# A nanobody against ribosomal protein bL21

A tyrosine, the only aromatic residue of the site, sits between a glutamine and an arginine on a strand of our target, the large ribosomal subunit protein bL21 from Solirubrobacter. The binder is a nanobody of 122 residues.

Target sequence: MSYAVIKTGGKQYRVIEGQTLLIERLPDDVGATVALQPLLLAADGADAVFEGDGLANASVQAEIVAHERGPKLRVFKFKPKRGYKRRTGHRQELTRIRITSIG

Starting binder: QVQLQESGGGLVQAGGSLRLSCAASGTIFYIINMGWYRQAPGKEREFVATIDDLGYTAYADSVKGRFTISRDNAKNTVYLQMNSLKPEDTAVYYCAVTLYLPDSSWGNDIYWGQGTQVTVSS

The predicted pose of the binder on its target:
């Protein structure tokens, strides 16, 4: 099974075919297919590829499933228990995607 | 920190049925996606079915109409009902979950179970 690592919205995601993810909001419409550039490709029994023509010619294809707000989060810096401004739920603007192919 | 416990595998005759279960436990904030993958001897691990937290499902073409995925969010458990089993369904079946990871440079990540053997005899 091949997997990839993608970077979008300042975060990294380990992805496999068929997976559903919540990533930072993309501008594309629901139903669109988008190509995401991998930072790394790997397959069982093969070395990871993170440079060169193999990676440059690779893509991660995904379908835009929905645009939504994520689950409520608490965002802590240095973990202050008394950060009362952050006790209300924070919900990020997210895009739900499904990985349709890697490679 | 996250553990996946698969069960329900075994030996069954062709045309038979099995129901796989996979329960997730440990430190879990939010499970986006739960799914099943399988690996037959000498082959690559392949996608079988997934279900997300909203109930959207996807199936590999080879199992459509025979397999049904469902989940119980209160129990963090995913199920795979496998009907009309064929010898080519023989494989180790792996549970996989996608967790949403707040406060991480990783937005989501995937966790795998140990696998459960399904053997379909003719």
């Amino acid at each position: 099974m091949s997997y990839a690592v993608i970077k979008t919205g300042g975060k990294q995601y380990r992805v496999i075919e068929g997976q559903t993810l919540l990533i930072e909001r993309l501008p594309d419409d629901v139903g669109a297919t988008v190509a995401l550039q991998p930072l790394l490709l790997a397959a069982d029994g093969a070395d990871a590829v993170f440079e060169g023509d193999g990676l440059a010619n690779a893509s991660v294809q995904a379908e835009i499933v929905a645009h939504e707000r994520g689950p409520k989060l608490r965002v802590f810096k240095f973990k202050p228990k008394r950060g009362y401004k952050r006790r209300t739920g924070h919900r990020q603007e997210l895009t739900r995607i499904r990985i349709t192919s890697i490679g | 920190q996250v553990q996946l416990q698969e069960s329900g595998g075994g030996l069954v005759q062709a045309g038979g049925s099995l129901r796989l279960s996979c329960a997730a436990s440990g430190t879990i904030f939010y499970i986006i996606n739960m799914g099943w993958y399988r690996q037959a001897p000498g082959k690559e691990r392949e996608f079988v079915a997934t279900i997300d937290d909203l109930g959207y499902t996807a199936y590999a073409d080879s199992v459509k109409g025979r397999f049904t995925i469902s989940r119980d969010n209160a129990k963090n458990t995913v199920y795979l009902q496998m009907n009309s089993l064929k010898p080519e369904d023989t494989a180790v079946y792996y549970c996989a979950v996608t967790l949403y990871l707040p406060d991480s440079s990783w937005g989501n990540d995937i966790y795998w179970g140990q696998g459960t053997q399904v053997t379909v005899s003719s």

Every structure and every shift in binding here is computed, and none has been checked by measurement. Numbering runs sequentially along each chain and follows no antibody scheme. Changes are always in the binder, whose binding loops are CDR1, CDR2 and CDR3. Each mutant is built on the baseline, the best design so far, and compared with it.

## CDR1 and the strand around target T20

Problem: What happens to binding when the binder carries N to D at position 33?

Solution: Predicted binding improves. N33 in CDR1 rests against target T20. D33 keeps that contact and adds a hydrogen bond to the T20 backbone. A carboxylate is a good acceptor for a backbone NH, which may explain the gain. D33 joins the baseline.

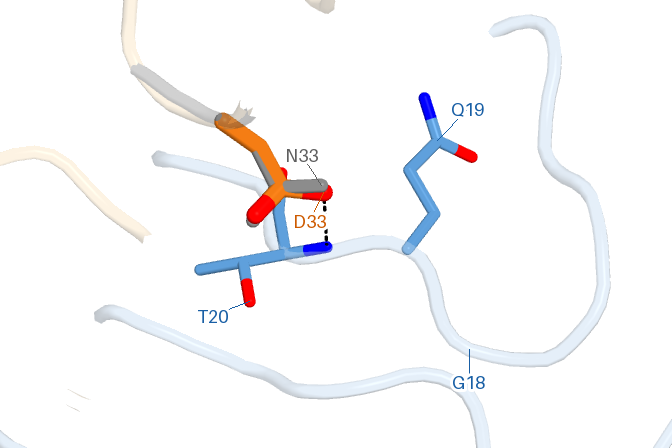
N to D at position 33 beside target G18, Q19 and T20, with the old side chain gray, the new one orange and target residues blue. In every panel, a dashed line is a polar contact in that particular model; some don't hold up in repeat predictions, and the text doesn't count them.

Problem: Does I to T at position 32 strengthen the binder's hold?

Solution: Yes, binding is predicted to strengthen. I32 lies against target T20 and L22, whereas T32 meets L21 and L22, and binder D33 now reaches target Q19. The smaller side chain may let CDR1 settle more closely along the strand. T32 is carried forward.

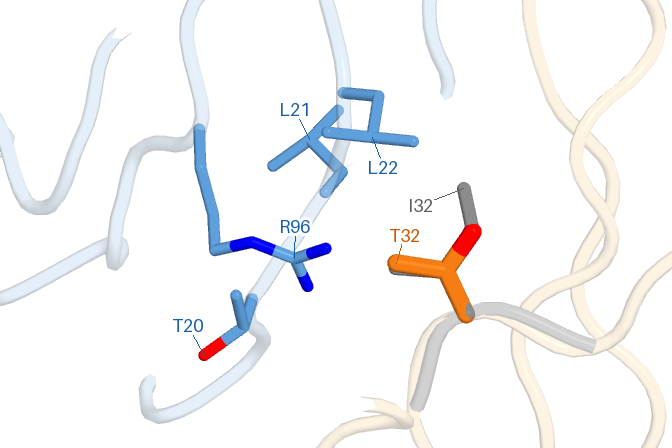
I to T at position 32, with target T20, L21, L22 and R96.

## CDR2, CDR3 and the strands they cover

Problem: Can you tell whether D to I at position 53, with T to Q at position 98, damages the interface?

Solution: Yes, predicted binding suffers badly. D53 in CDR2 has a salt bridge with target R96, which I53 only grazes. In CDR3, Q98 keeps the hydrogen bond of T98 to target Q19 and also reaches L21 and the T20 backbone. The lost charge pair is a plausible cause, but the longer glutamine could also shift the binder.

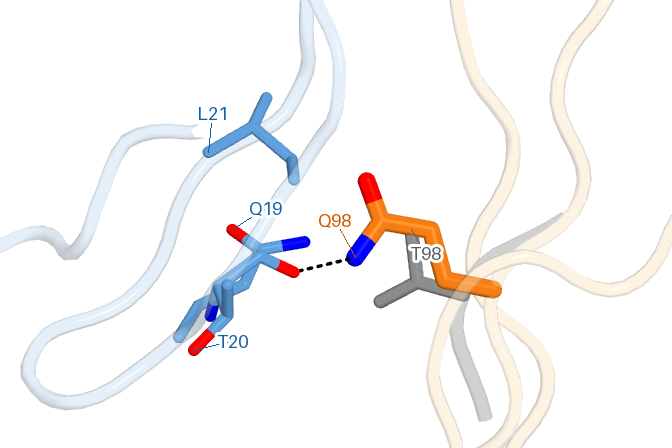
T to Q at position 98, with target Q19, T20 and L21.

Problem: What happens with I to P at position 110?

Solution: Binding probably deteriorates in the model. I110 in CDR3 touches target R14 and I16, and proline keeps only R14. Binder N108 also loses a backbone hydrogen bond to target R14, so the rigid ring may distort this stretch.

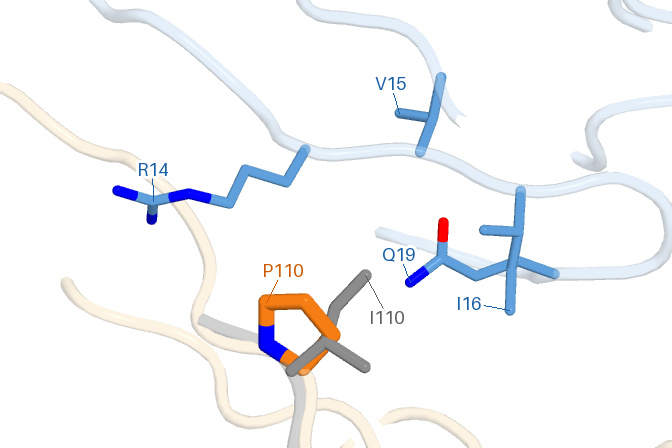
I to P at position 110, with target R14, V15, I16 and Q19.

Problem: Does T to A at position 98, with P to M at position 102, strengthen the hold?

Solution: No, predicted binding is far weaker, and the binder cannot be placed reliably. In the baseline, T98 hydrogen bonds to target Q19, while P102 leans on target L73 and bonds to K11 through its backbone. Alanine lacks the hydroxyl and methionine may loosen CDR3, but their effects cannot be separated.

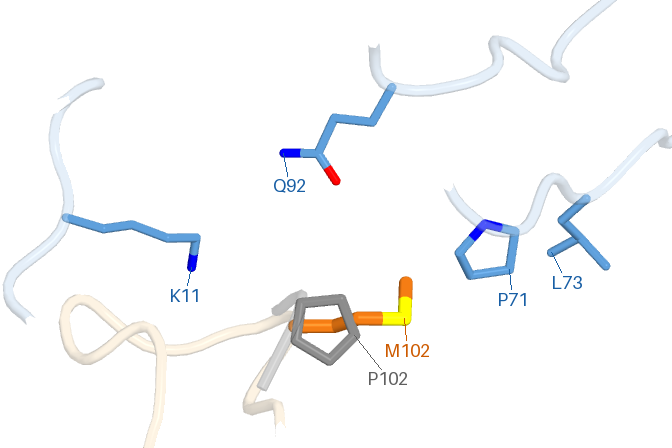
P to M at position 102, with target K11, P71, L73 and Q92.

Problem: Can you tell whether D to E at position 52 damages the interface?

Solution: Yes, binding is expected to suffer. Like D52, E52 touches target T20 and forms a salt bridge with R96, and it also lies against that arginine. Yet binder framework residues R45 and W112 lose contacts with target D44 and M1. The extra length may nudge the whole binder out of place.

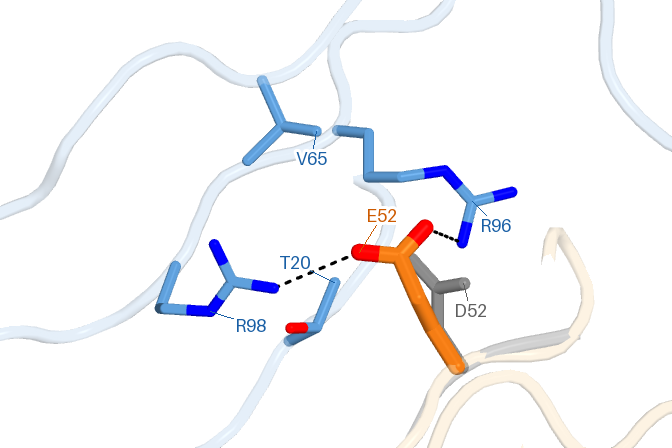
D to E at position 52, with target T20, V65, R96 and R98.

Problem: What happens with S to N at position 104?

Solution: Predicted binding stays level. S104 in CDR3 only brushes target K11, and N104 brushes G10 and K11. A backbone hydrogen bond to K11 passes from binder P102 to D103, apparently an even trade. The baseline keeps S104.

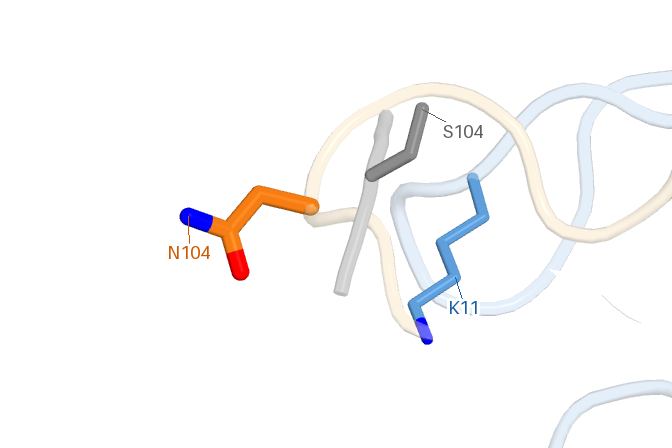
S to N at position 104, with target K11.

## The rim of the interface

Problem: Does T to V at position 32, with Y to N at position 56, strengthen the hold?

Solution: No, predicted binding stays roughly where it was, and neither change is kept. V32 retains target L21 and L22 and adds T20. In CDR2, N56 gives up most of the contact Y56 makes with target V65. Valine and threonine are similar in shape, suggesting that size matters more than the hydroxyl at position 32.

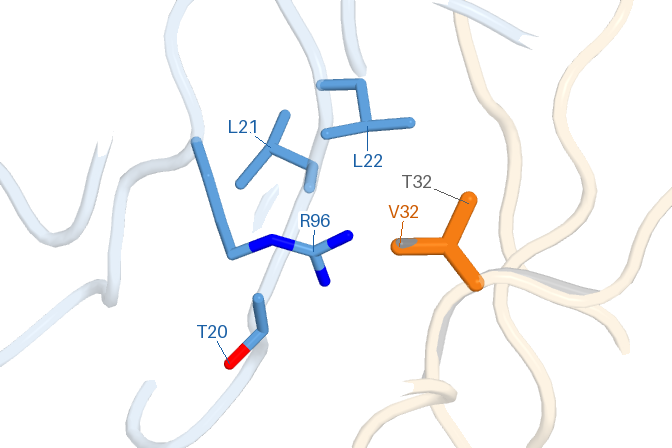
T to V at position 32, with target T20, L21, L22 and R96.

Problem: Can you tell whether D to K at position 109 damages the interface?

Solution: No, binding likely holds in the model. D109 in CDR3 forms a salt bridge with target R14, while K109 finds no lasting partner. The pair may be worth little because water competes for both charges. D109 stays.

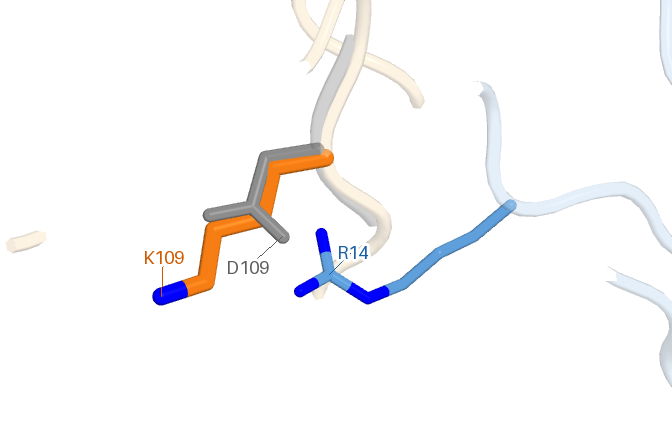
D to K at position 109, with target R14.

Problem: What happens with F to Q at position 29?

Solution: Predicted binding is about the same. F29 in CDR1 covers target loop residues P71 and L73, and Q29 makes no persistent contact. This hydrophobic touch seems dispensable, though the baseline retains it.

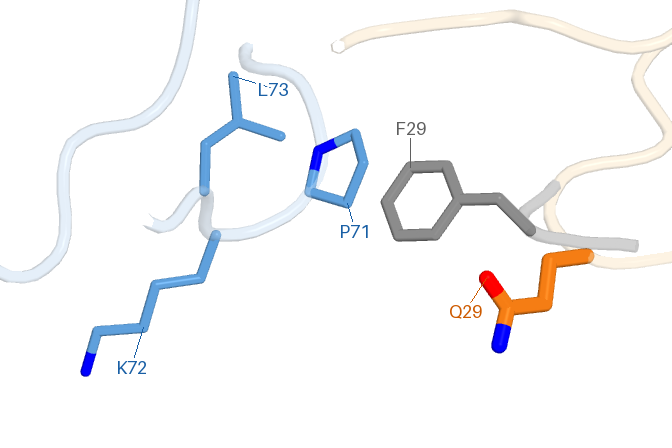
F to Q at position 29, with target P71, K72 and L73.

Problem: Does Y to V at position 56 strengthen the hold?

Solution: No, computed binding hardly moves, and the baseline stands. The shorter V56 no longer reaches target V65. As with asparagine, losing the ring seems to cost little.

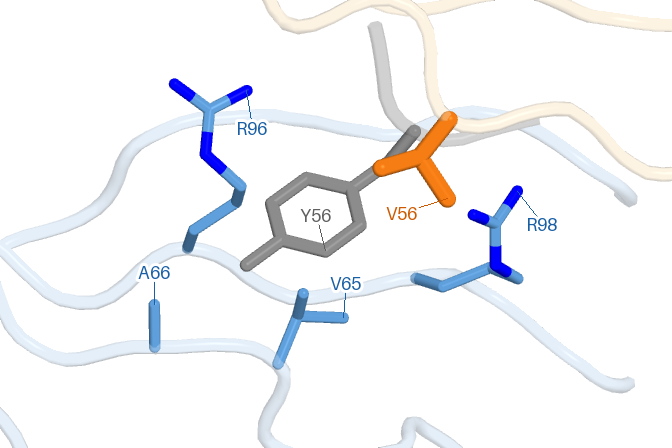
Y to V at position 56, with target V65, A66, R96 and R98.

Problem: Can you tell whether L to R at position 54 damages the interface?

Solution: No, binding is expected to hold. L54 in CDR2 rests on target R96. R54 does too, and gains a salt bridge with target E68, but brings its positive charge close to R96. Attraction and repulsion may cancel, and L54 stays.

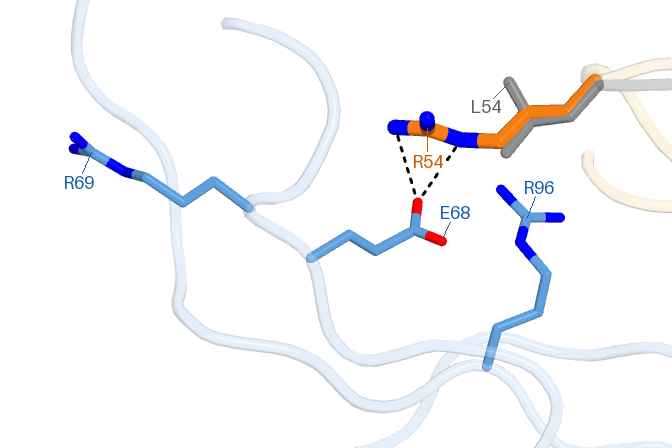
L to R at position 54, with target E68, R69 and R96.

## The length of CDR3 and the CDR2 flank

Problem: What happens with Y to F at position 56 and Y to I at position 100?

Solution: Predicted binding deteriorates sharply. F56 keeps target V65 and adds R96. Y100 in CDR3 nestles among target L22, P71 and L94 and hydrogen bonds to Q92, and I100 maintains none of this. Binder F29, Y30 and T32 also lose contacts with that patch. Since position 56 tolerates other changes, losing Y100 is the likelier cause.

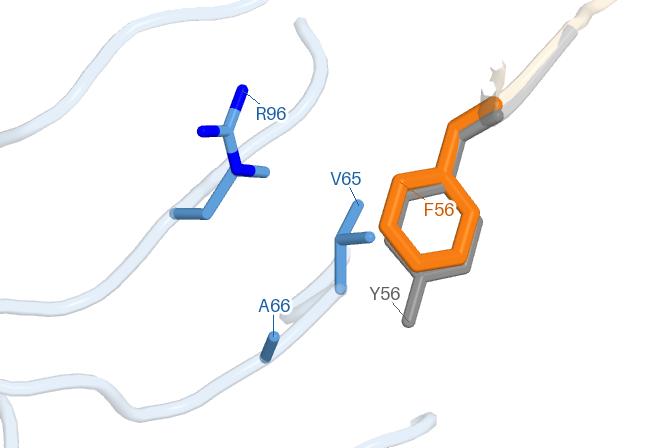
Y to F at position 56, with target V65, A66 and R96.

Problem: Does L to Q at position 101, with G to V at position 107, strengthen the hold?

Solution: No, predicted binding gets much weaker. Q101 loses the faint touch of L101 on target K11. V107 keeps the glycine's backbone pairing with target Q12, but presses on K11 and Y13, while binder W106 loses Y13. Crowding by valine is plausible, although Q101 may contribute.

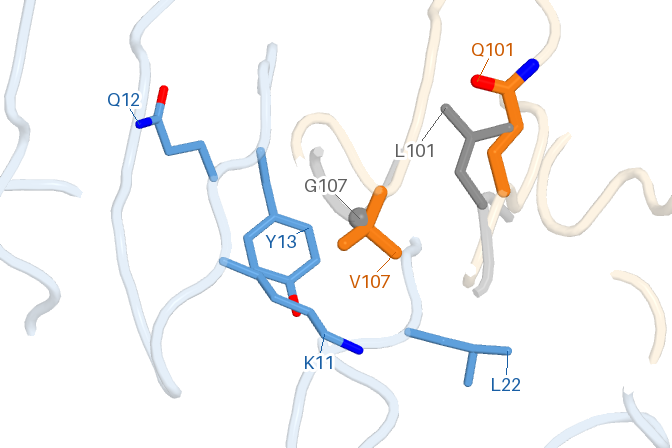
G to V at position 107 and L to Q at position 101, with target K11, Q12, Y13 and L22.

Problem: Can you tell whether Y to N at position 100, with D to N at position 109, damages the interface?

Solution: Yes, predicted binding suffers. N100 only skims target L22, leaving P71, Q92 and L94, and CDR1 again loses contacts there. N109 trades the salt bridge with target R14 for a hydrogen bond. Lysine is tolerated at 109, so the missing tyrosine probably matters more.

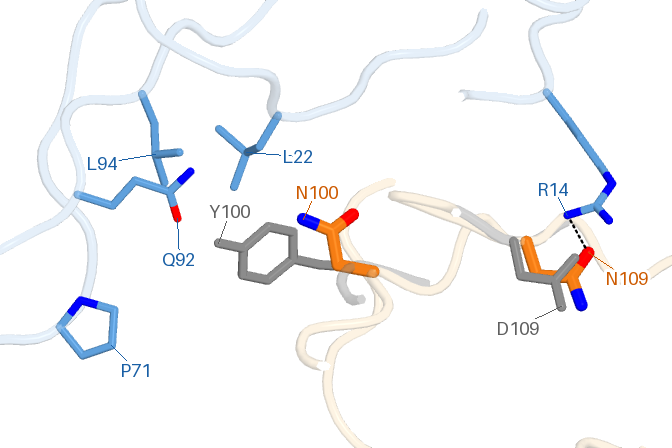
Y to N at position 100 and D to N at position 109, with target R14, L22, P71, Q92 and L94.

Problem: What happens with N to E at position 108 and I to S at position 110?

Solution: Predicted binding falls steeply, and no trustworthy arrangement of the complex emerges. In the baseline, N108 lies against target Y13 and R14 and hydrogen bonds with the R14 backbone, while I110 covers R14 and I16. Glutamate is longer and cannot donate a side-chain hydrogen bond, and serine covers little surface. Either could be responsible.

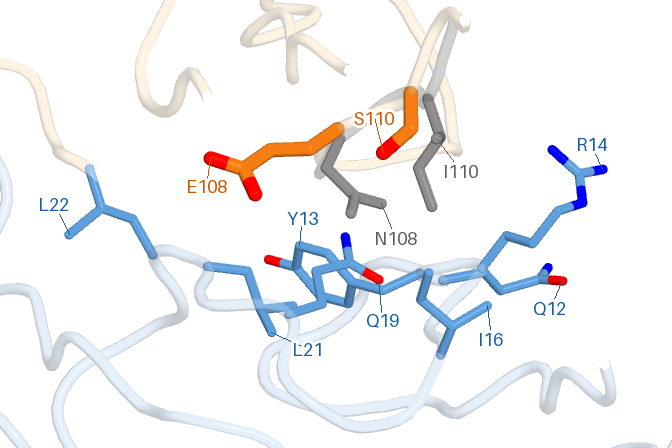
N to E at position 108 and I to S at position 110, with target Q12, Y13, R14, I16, Q19, L21 and L22.

Problem: Does Y to M at position 56, with S to V at position 105, strengthen the hold?

Solution: No, predicted binding stays level, and the baseline is unchanged. M56 takes over the contact with target V65. V105 pairs with target Q12 backbone to backbone, just as S105 does, which probably makes its side chain less important.

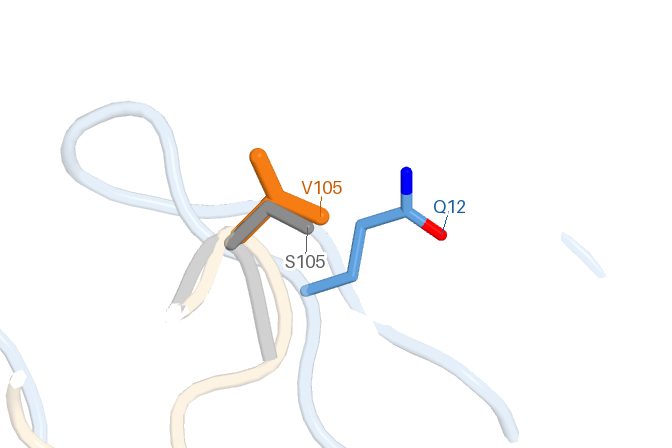
S to V at position 105, with target Q12.

Problem: Can you tell whether Y to S at position 56, with I to T at position 110, damages the interface?

Solution: No, binding is predicted to benefit. S56 exchanges target V65 for a hydrogen bond to R98, and T110 exchanges target R14 and I16 for one to Q19. Binder F47, T50 and T98 gain contacts with target E17, G18 and Q19, respectively. Both hydroxyls find partners, so neither change can take sole credit. Both enter the baseline.

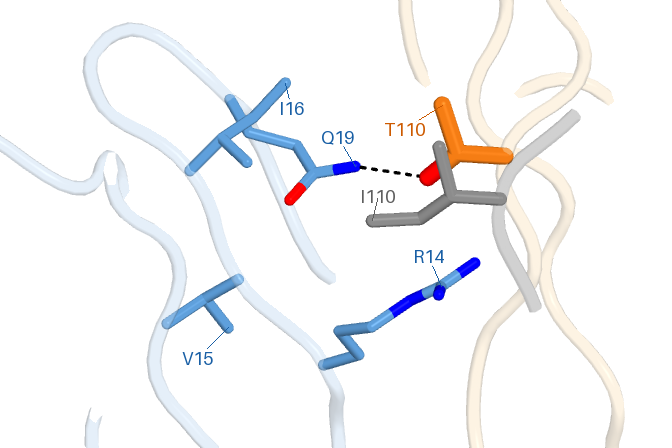
I to T at position 110, with target R14, V15, I16 and Q19.

Problem: What happens with L to W at position 54 and D to W at position 103?

Solution: Predicted binding deteriorates greatly. W54 leaves target R96 and hydrogen bonds to E68, while W103 loses the light contact of D103 with target K11 and R74. Binder T50 loses its bond to target G18, and S56 and A58 part from target R98. A bulky ring may displace CDR2, though neither change is tested alone.

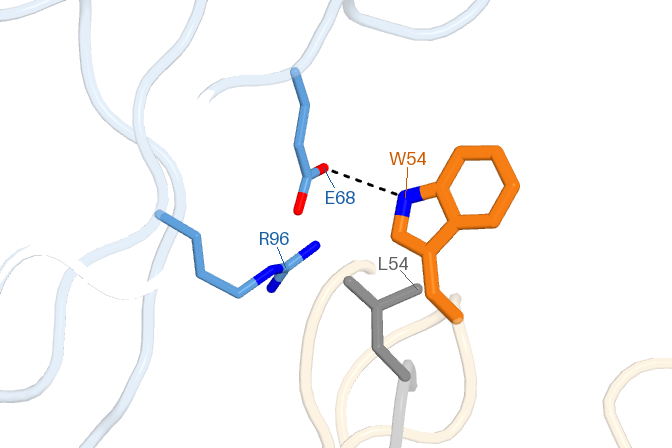
L to W at position 54, with target E68 and R96.

## The whole interface

The best design carries I to T at position 32, N to D at position 33, Y to S at position 56 and I to T at position 110. It is predicted to bind far better than the start, and its interface is modelled with confidence.

Final binder: QVQLQESGGGLVQAGGSLRLSCAASGTIFYITDMGWYRQAPGKEREFVATIDDLGSTAYADSVKGRFTISRDNAKNTVYLQMNSLKPEDTAVYYCAVTLYLPDSSWGNDTYWGQGTQVTVSS

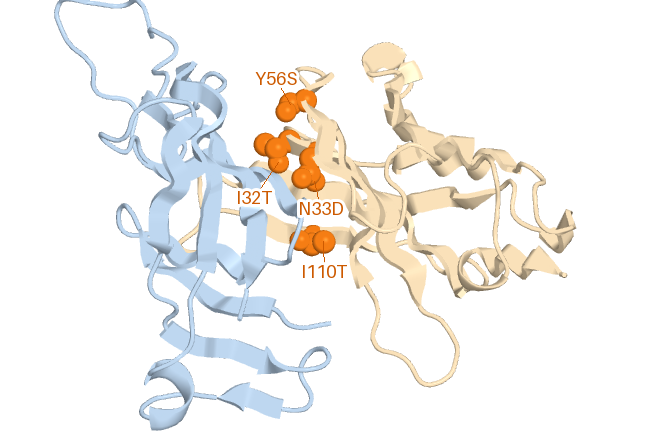
The final complex, with the target pale blue, the binder pale orange and side chains that differ from the start as orange spheres.

Along target Q19 and T20, the predictions favor compact side chains that can hydrogen bond: binder D33, T98 and T110, with a small residue at 32. They favor short acids at 52 and 53 facing target R96, and Y100 in the patch formed by target L22, P71, Q92 and L94. CDR3 follows target K11 to R14 through backbone bonds, with W106 and N108 against Y13, although W106 is never varied.

Binder positions 29, 56, 104, 105 and 109 appear tolerant, and serine at 56 can reach target R98. The predictions argue against glutamate at 52 and proline at 110. On the less direct evidence of paired changes, they also discourage replacing D53, T98, Y100, P102 or N108, and adding bulk at 107 or tryptophans at 54 and 103.